Nanobody swaps against a DUF6894 protein

Our target was a DUF6894 domain-containing protein from Hyphomicrobiales, possibly a single domain of it.

Here is its sequence: MARYFFDVIDGETRIDTVGTECGSPEEARAEAIVTAGEMVRDALRHFRESSEWQMIVRDEERRPFLNLRFSAEPALP

And here is the starting nanobody: QVQLVESGGRLVQTGGSLRLSCAASGDIDRLHSMGWFRQAPGKEREFVAAIRVDDDRTYYADSVAGRFTISRDNAKNTVALQMNSLKPEDTAIYYCAAGRFSLPKSFMEYWGQGTQVTVSS

Predicted complex (target, then binder):
Amino acid sequence: MARYFFDVIDGETRIDTVGTECGSPEEARAEAIVTAGEMVRDALRHFRESSEWQMIVRDEERRPFLNLRFSAEPALP
Amino acid sequence: QVQLVESGGRLVQTGGSLRLSCAASGDIDRLHSMGWFRQAPGKEREFVAAIRVDDDRTYYADSVAGRFTISRDNAKNTVALQMNSLKPEDTAIYYCAAGRFSLPKSFMEYWGQGTQVTVSS
Repeated sequence: MARYFFDVIDGETRIDTVGTECGSPEEARAEAIVTAGEMVRDALRHFRESSEWQMIVRDEERRPFLNLRFSAEPALP
Repeated sequence: QVQLVESGGRLVQTGGSLRLSCAASGDIDRLHSMGWFRQAPGKEREFVAAIRVDDDRTYYADSVAGRFTISRDNAKNTVALQMNSLKPEDTAIYYCAAGRFSLPKSFMEYWGQGTQVTVSS
């Protein structure tokens, strides 16, 4: 078990100071993807215009281990 | 809005057992995690236990692992904490918490008013 931290950036930065124990890096990645999907789905009304959303998963030393990004931009002609 | 109401806190002897309960009401369809935190006098609030709504996966602080059991009743949107082998260090106000996201500890959004648990020697 190791502790991972899930920082979110969506116009403002929300630092995860609590962390979550995961049995493996693969588990931490899966948890991050599931939660990111929930967060982006919950913000659906905000995706009508250009938007960016990011989660940075950090290890116990707060070093970045995984970066998830979602963006929506108008298509160019 | 989600409202959380805890119950069950009281005075118990060291080595005793106690069951806390928390009922959730309001806009509860989007809750993905529920759990318990505690705060002892002069200390920061700390994580105790959580349960994930979709698959009932449970998480425990090291200090309570093997002694506490979190459970959930889907039909009533109630979460319970069974506390066994209680120690004076377990004395705290216990807060029910819930959030819209499956990560159980980092993104709790709704909090109850707390219930006092006192463990005497």

Numbering runs sequentially along each chain. All the structures and binding effects here were inferred by computation, and none was measured.

The site combined a helical face, carrying the acidic Glu27, Glu31, Glu38 and Asp42 alongside Thr35 and Met39, with strands and loops that offered Phe6, Val8, Asp16, Val18 and Thr20.

The starting nanobody met the acids with arginines from all three binding loops. Its third loop, CDR3, laid Phe101, Leu103 and Phe107 against the target. A script chose the swaps, always making them in the best design so far.

We began with Arg52 to Lys and Phe101 to Tyr, and predicted binding improved. Lys52 kept the salt bridge to the target's Glu31. Tyr101 still lay against the target's Glu38 and Met39, but also reached Thr35 and hydrogen-bonded to Asp42. Adding a hydroxyl beside an acid was the likelier source of the gain, though neither swap was tested alone. Both were carried forward.

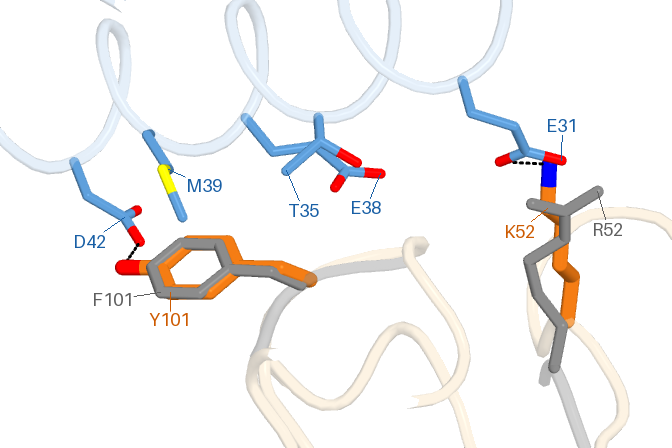
Phe101 to Tyr and Arg52 to Lys near target Glu31, Glu38 and Asp42, with old side chains gray, new ones orange and target residues blue. In every panel, a dashed line is a polar contact in that particular model; only those that persist from model to model count as bonds in the text.

The variant with Tyr101 to His, Lys105 to His, Ser106 to Leu and Phe107 to Tyr underperformed the best design so far in modelled binding. The nanobody shifted, with His105 and Tyr107 hydrogen-bonding to the target's Asp16 and Asp42, respectively. But His101 touched only the target's Glu38, Leu106 lacked serine's hydrogen bonds, and the nanobody's Arg30 lost its salt bridge. The new bonds apparently did not repay those losses.

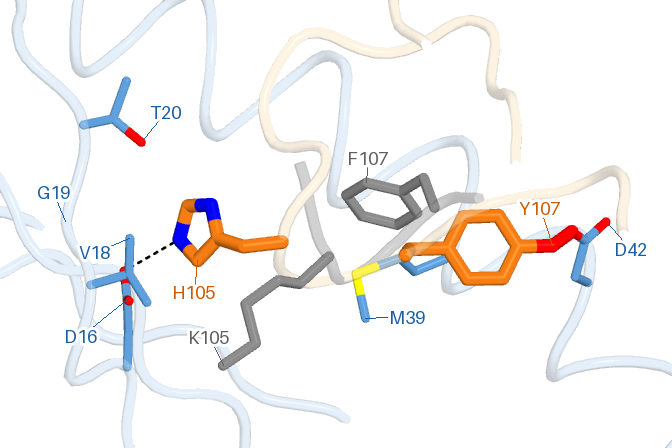
Phe107 to Tyr and Lys105 to His near target Asp16, Met39 and Asp42, with the old binder laid onto the new pose.

Against the best design so far, Ser102 to His with Phe107 to Leu lost heavily on predicted affinity. Ser102 had hydrogen-bonded to the target's Glu38 through both backbone and side chain, while Phe107 had rested on its Phe6, Arg14 and Met39. The variant could not be placed reliably, so crowding by histidine and poorer coverage by leucine remained guesses.

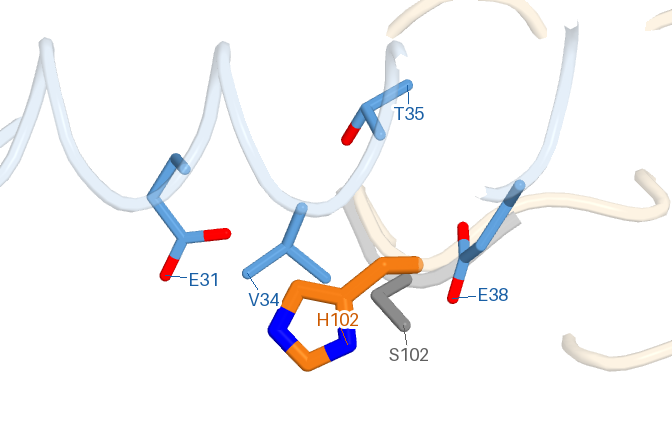
Ser102 to His near target Glu31, Thr35 and Glu38.

Next came Tyr59 to Phe with Tyr101 to Gly, predicted to be far looser than the best design so far. No dependable complex emerged. Phenylalanine lacked the hydroxyl for Tyr59's bond to the target's Glu31, and glycine removed a whole ring from the helical face, perhaps making CDR3 floppier too.

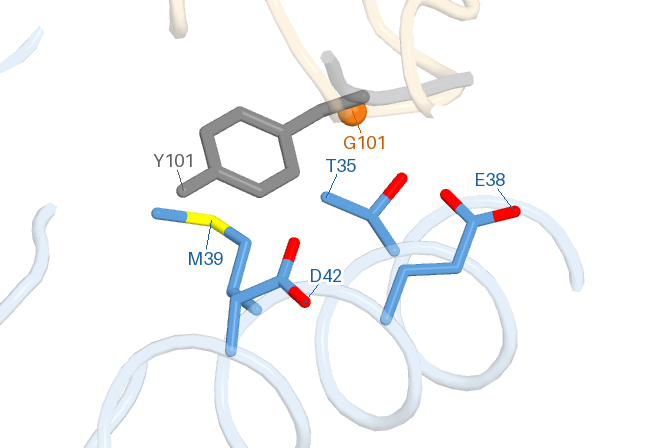
Tyr101 to Gly near target Thr35, Glu38, Met39 and Asp42.

With Leu103 to Arg and Ser106 to Gly, affinity was estimated to be far lower than that of the best design so far. Leu103 had nestled among the target's Phe6, Thr20, Glu31 and Thr35, and Ser106 had hydrogen-bonded to its Asp16 and Thr20. The new arrangement was uncertain, but a long, charged side chain probably suited that partly nonpolar spot poorly, and glycine offered no hydroxyl.

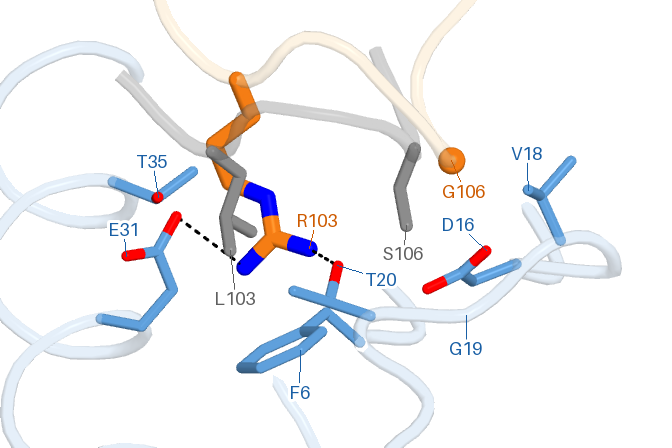
Leu103 to Arg and Ser106 to Gly near target Phe6, Asp16, Thr20 and Thr35.

For Arg100 to His, Tyr101 to Lys, Leu103 to Glu and Phe107 to Gln, computed binding deteriorated sharply. Arg100 had formed a salt bridge with the target's Asp42, which a mostly neutral histidine would struggle to keep. The other swaps replaced packing side chains with charged or polar ones, plausibly dismantling the core, although the new contacts could not be resolved.

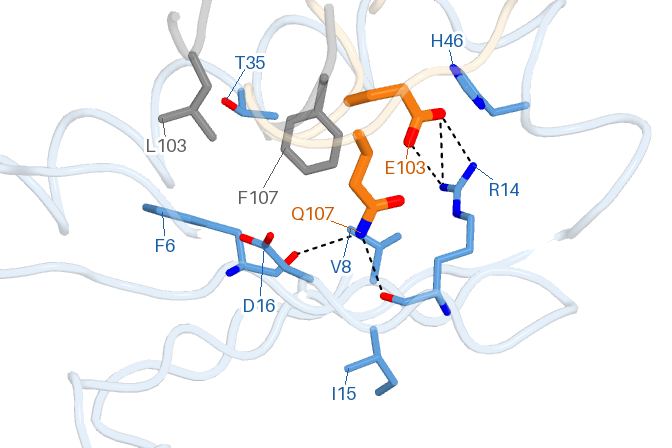
Phe107 to Gln and Leu103 to Glu near target Phe6, Val8, Asp16 and Thr35.

The variant with Tyr101 to Val, Ser106 to Asn and Phe107 to Thr was predicted to underperform the best design so far by a wide margin. It had no trustworthy docking position. Both rings that had touched the target's Met39 gave way to short, branched side chains that probably could not reach as far, and asparagine may have fitted serine's hydrogen bonds poorly.

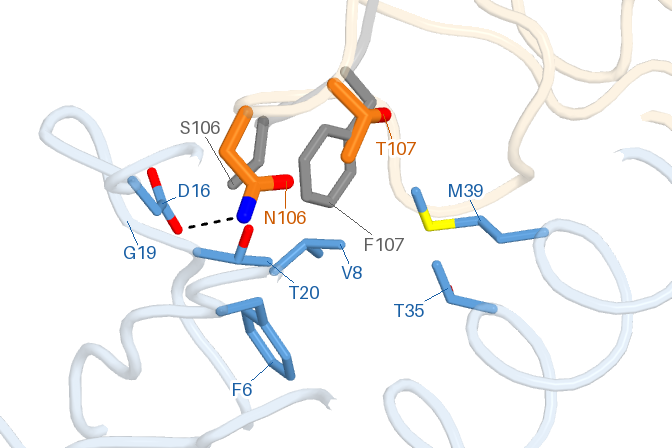
Ser106 to Asn and Phe107 to Thr near target Phe6, Asp16, Thr20 and Met39.

Against the best design so far, Tyr59 to Ala, Tyr101 to Phe, Ser102 to Gly and Leu103 to Ile together lost badly on modelled affinity. The variant's placement was unclear. Phe101 had served in the starting design, so it was unlikely to be the whole explanation. Shedding the hydroxyls that had bonded to the target's Glu31, Glu38 and Asp42 all at once may have been too much.

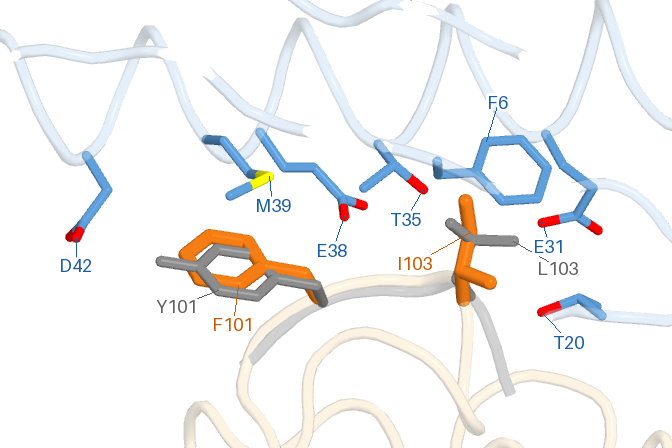
Leu103 to Ile and Tyr101 to Phe near target Phe6, Thr35, Met39 and Asp42.

Then came Tyr59 to Arg, Arg100 to Gly, Ser102 to Asn and Ser106 to Thr, expected to be much looser than the best design so far. The old residues had bonded to the target's Glu31, Asp42, Glu38 and Asp16, respectively. No credible structure showed what replaced those bonds, but supplying an arginine elsewhere evidently did not rescue the set.

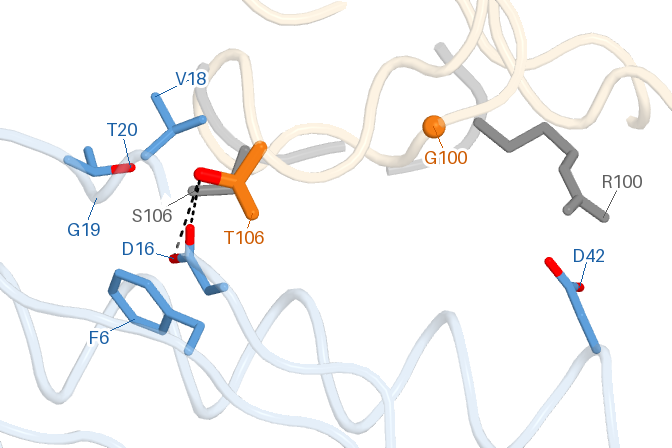
Ser106 to Thr and Arg100 to Gly near target Asp16, Thr20 and Asp42.

With His32 to Lys, Arg57 to Lys and Gly99 to Ser, affinity was estimated to be higher than that of the best design so far. Arg57 had by now only grazed the target's Glu31, whereas Lys57 formed a salt bridge with its Glu27. Lys32 gave up histidine's hydrogen bonds to the target's Glu38 and Arg41 and merely brushed Glu38, while position 99 made no lasting contact either way. The salt bridge and extra positive charge near an acidic helix may both have helped. All three swaps were kept.

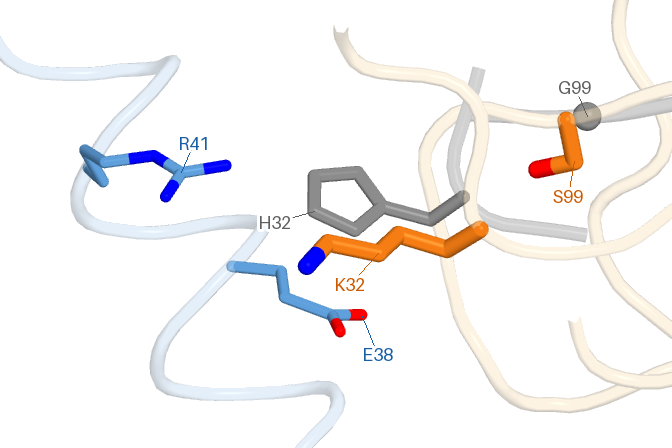
His32 to Lys and Gly99 to Ser, shown with target Glu38 and Arg41.

For Tyr59 to Ser with Leu103 to Val, predicted binding deteriorated. Valine preserved leucine's contacts with the target's Phe6, Thr20 and Thr35 and added Glu31. Ser59, however, lost the hydrogen bond to that glutamate, and the nanobody's Lys57 and Lys105 lost their salt bridges. Those polar losses seemed the likelier cause.

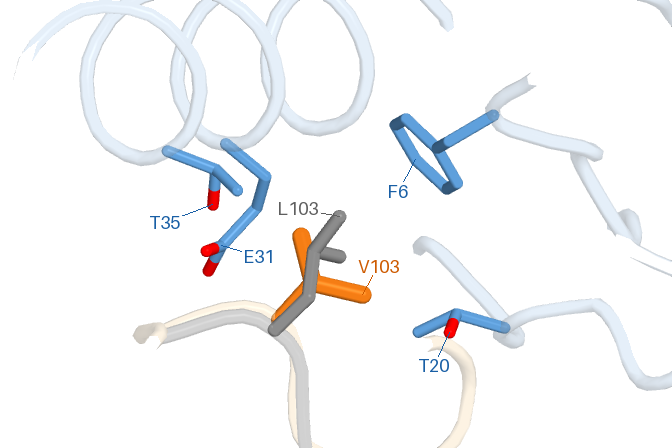
Leu103 to Val near target Phe6, Thr20, Glu31 and Thr35.

The variant with Tyr101 to Met and Leu103 to Phe greatly underperformed the best design so far in computed binding. Its geometry was too uncertain to read. Methionine had no hydroxyl to offer the target's Asp42, and a rigid ring at 103 may have been too bulky beside the target's Phe6 and Thr35.

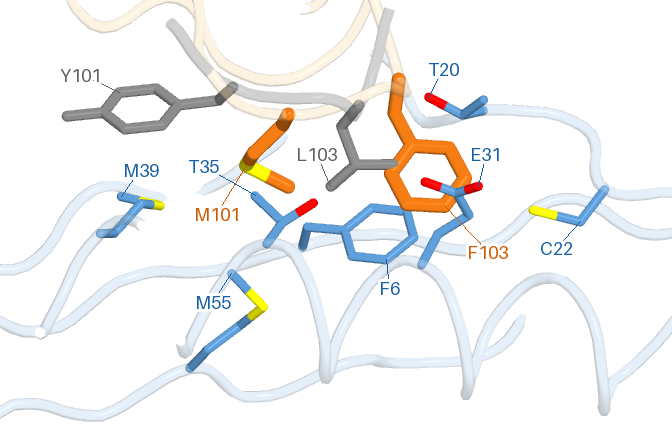
Leu103 to Phe and Tyr101 to Met near target Phe6, Thr20, Thr35 and Met39.

Against the best design so far, Tyr59 to Gly with Phe107 to Leu lost on predicted affinity. Phe107 had spread across the target's Phe6, Val8, Arg14, Thr35 and Met39, while leucine only skimmed Val8 and Met39, suggesting that this patch needed a broad ring. But Gly59 also lost the bond to the target's Glu31, so the blame could not be divided.

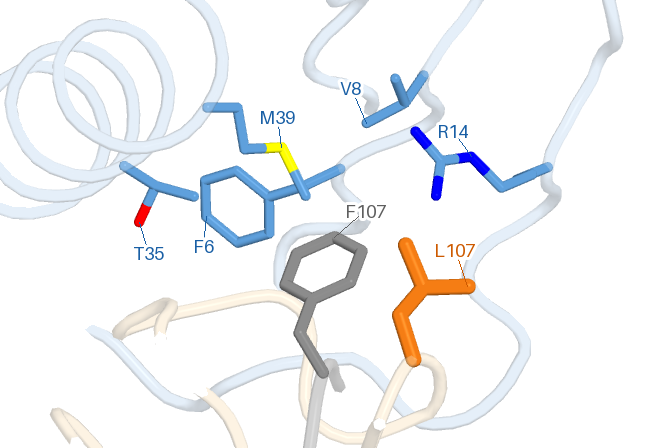
Phe107 to Leu near target Phe6, Val8, Arg14 and Met39.

Next came Asp29 to Phe, Ser33 to Ile, Leu103 to Val and Lys105 to Leu, modelled as tighter than the best design so far. Positions 29 and 33 had no stable target contact before or after. Val103 occupied leucine's spot, without the backbone bond to the target's Thr35. Leu105 stayed on the target's Val18, giving up a salt bridge to Glu21 but removing a positive charge near Arg3.

The whole nanobody also shifted. Its Lys32 now paired with the target's Glu38, and its Phe47 and Tyr59 settled on the target's Val18 and Thr20, while its Tyr59 and Ser102 lost their earlier hydrogen bonds. Relief of repulsion and the new seating may explain the gain, though no swap could be singled out. All four were carried forward.

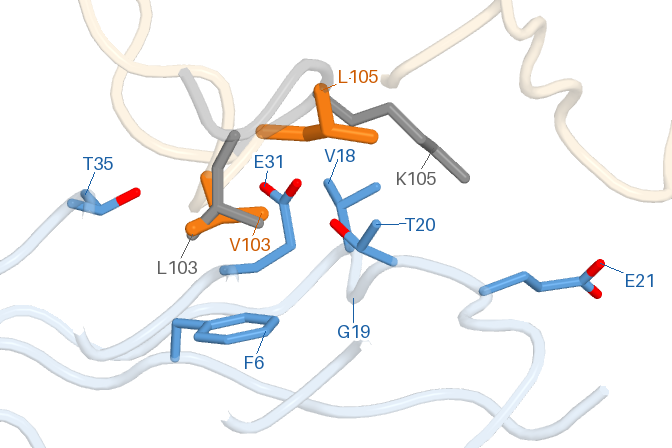
Leu103 to Val and Lys105 to Leu near target Phe6, Val18, Glu21 and Thr35.

With Asp54 to Ser, Tyr59 to Ser and Glu109 to Asp, affinity was estimated to be close to that of the best design so far. Positions 54 and 109 had no regular partners. Yet Ser59 let go of the target's Thr20, and salt bridges from the nanobody's Lys52, Lys57 and Asp62 vanished, so the contacts did not explain the tie. These swaps were not kept.

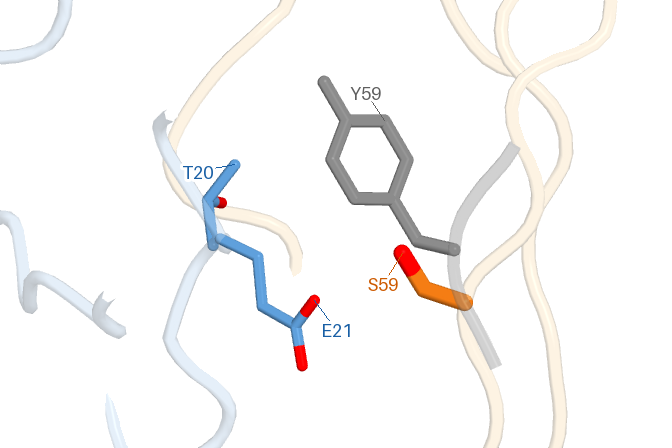
Tyr59 to Ser near target Thr20 and Glu21.

For Asp56 to Gly, Tyr101 to Trp, Leu105 to Pro and Glu109 to Gln, predicted binding deteriorated steeply. Tryptophan kept the bond to the target's Asp42 but left Thr35 and touched Arg14. Proline made only glancing contact around the target's Val18, and the nanobody's Lys32 lost its salt bridge. Positions 56 and 109 remained unengaged. A larger ring and stiffer backbone may have strained CDR3, though with some earlier hydrogen bonds returning, the contacts hardly explained so large a drop.

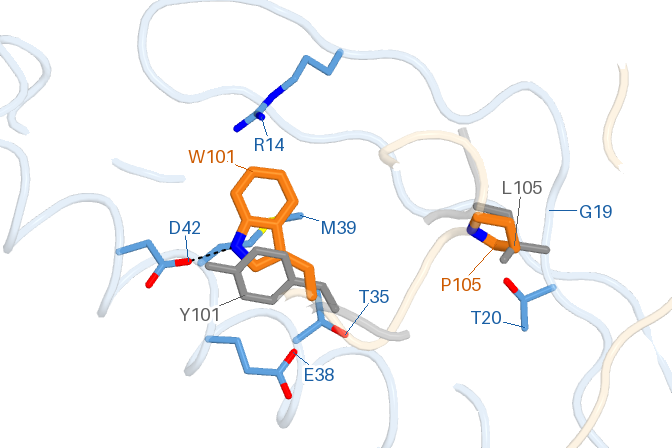
Tyr101 to Trp and Leu105 to Pro near target Arg14, Thr20, Met39 and Asp42.

The variant with Ile28 to Thr, Arg30 to Ser and Asp56 to Gly paralleled the best design so far in modelled binding, and was not adopted. None of these positions held on to the target before or after, Arg30 having already lost its original salt bridge, which probably explained the indifference.

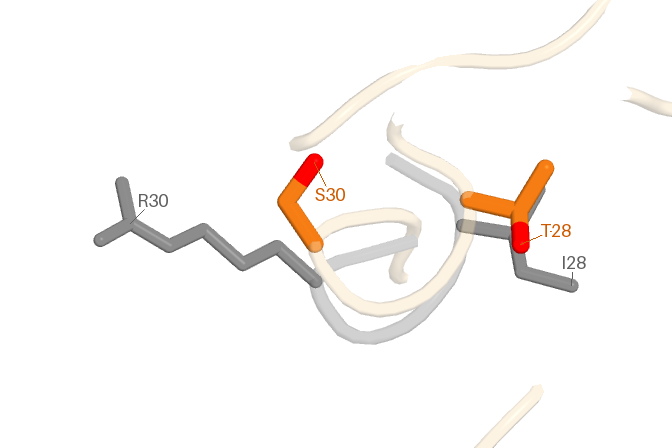
Arg30 to Ser and Ile28 to Thr, with no target residue close enough to draw.

Against the best design so far, Lys32 to Ala, Lys57 to Arg, Val103 to Gly and Pro104 to Leu together lost heavily on computed affinity. Arg57 kept the salt bridge to the target's Glu27, but Ala32 could not pair with its Glu38. Gly103 made only a backbone bond to the target's Thr35, and Leu104 lay on the target's Val8, Thr35 and Met39 where proline had touched Phe6 and Asp16. Losing both a charge pair and the packing on Phe6 probably cost the most.

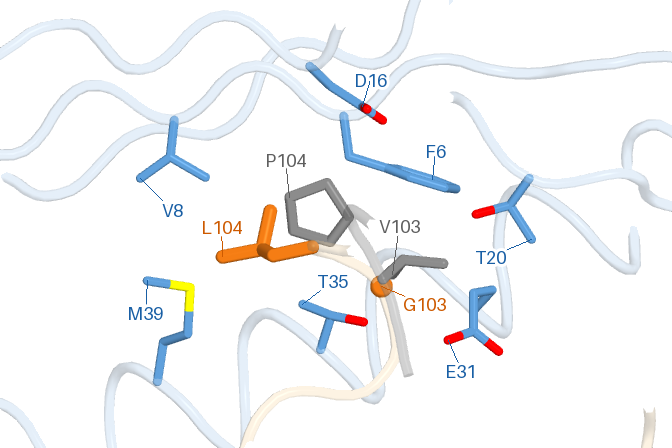
Val103 to Gly and Pro104 to Leu near target Phe6, Val8, Thr35 and Met39.

The best design overall therefore carried Asp29 to Phe, His32 to Lys, Ser33 to Ile, Arg52 to Lys, Arg57 to Lys, Gly99 to Ser, Phe101 to Tyr, Leu103 to Val and Lys105 to Leu. It was predicted to bind far better than the start, with moderate confidence in its interface.

Here is its sequence: QVQLVESGGRLVQTGGSLRLSCAASGDIFRLKIMGWFRQAPGKEREFVAAIKVDDDKTYYADSVAGRFTISRDNAKNTVALQMNSLKPEDTAIYYCAASRYSVPLSFMEYWGQGTQVTVSS

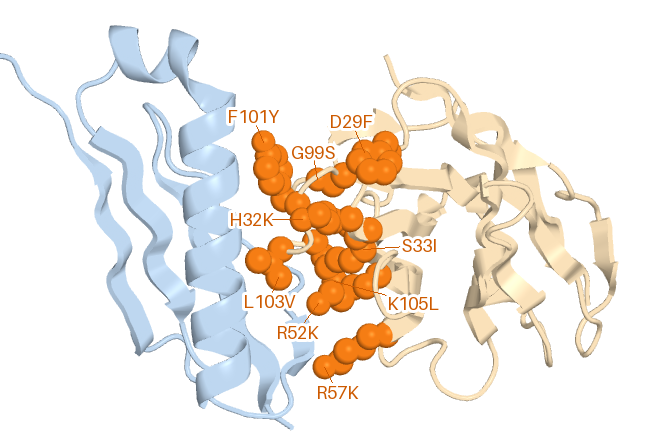
The final complex, with the target pale blue, the nanobody pale orange and side chains that differ from the start as orange spheres.

So what did this target want? The predictions favored a nanobody whose CDR3 carried the interface: tyrosine at 101 to lie on the helix and bond to the target's Asp42, valine or leucine at 103 and proline at 104 against its Phe6, leucine at 105 on its Val18, and phenylalanine at 107 near its Val8. Small, hydrogen-bonding serines suited 102 and 106. Around that core, the favored design set Lys32, Lys52, Lys57 and Arg100 opposite the target's Glu38, Glu31, Glu27 and Asp42, while its Tyr59 seemed dispensable once the nanobody had shifted.

The predictions went against variants that removed the ring at 101 or 107, enlarged or removed either serine side chain, or put a charge, an aromatic ring or glycine at 103. Because the swaps always came in groups, each of these preferences remained an inference.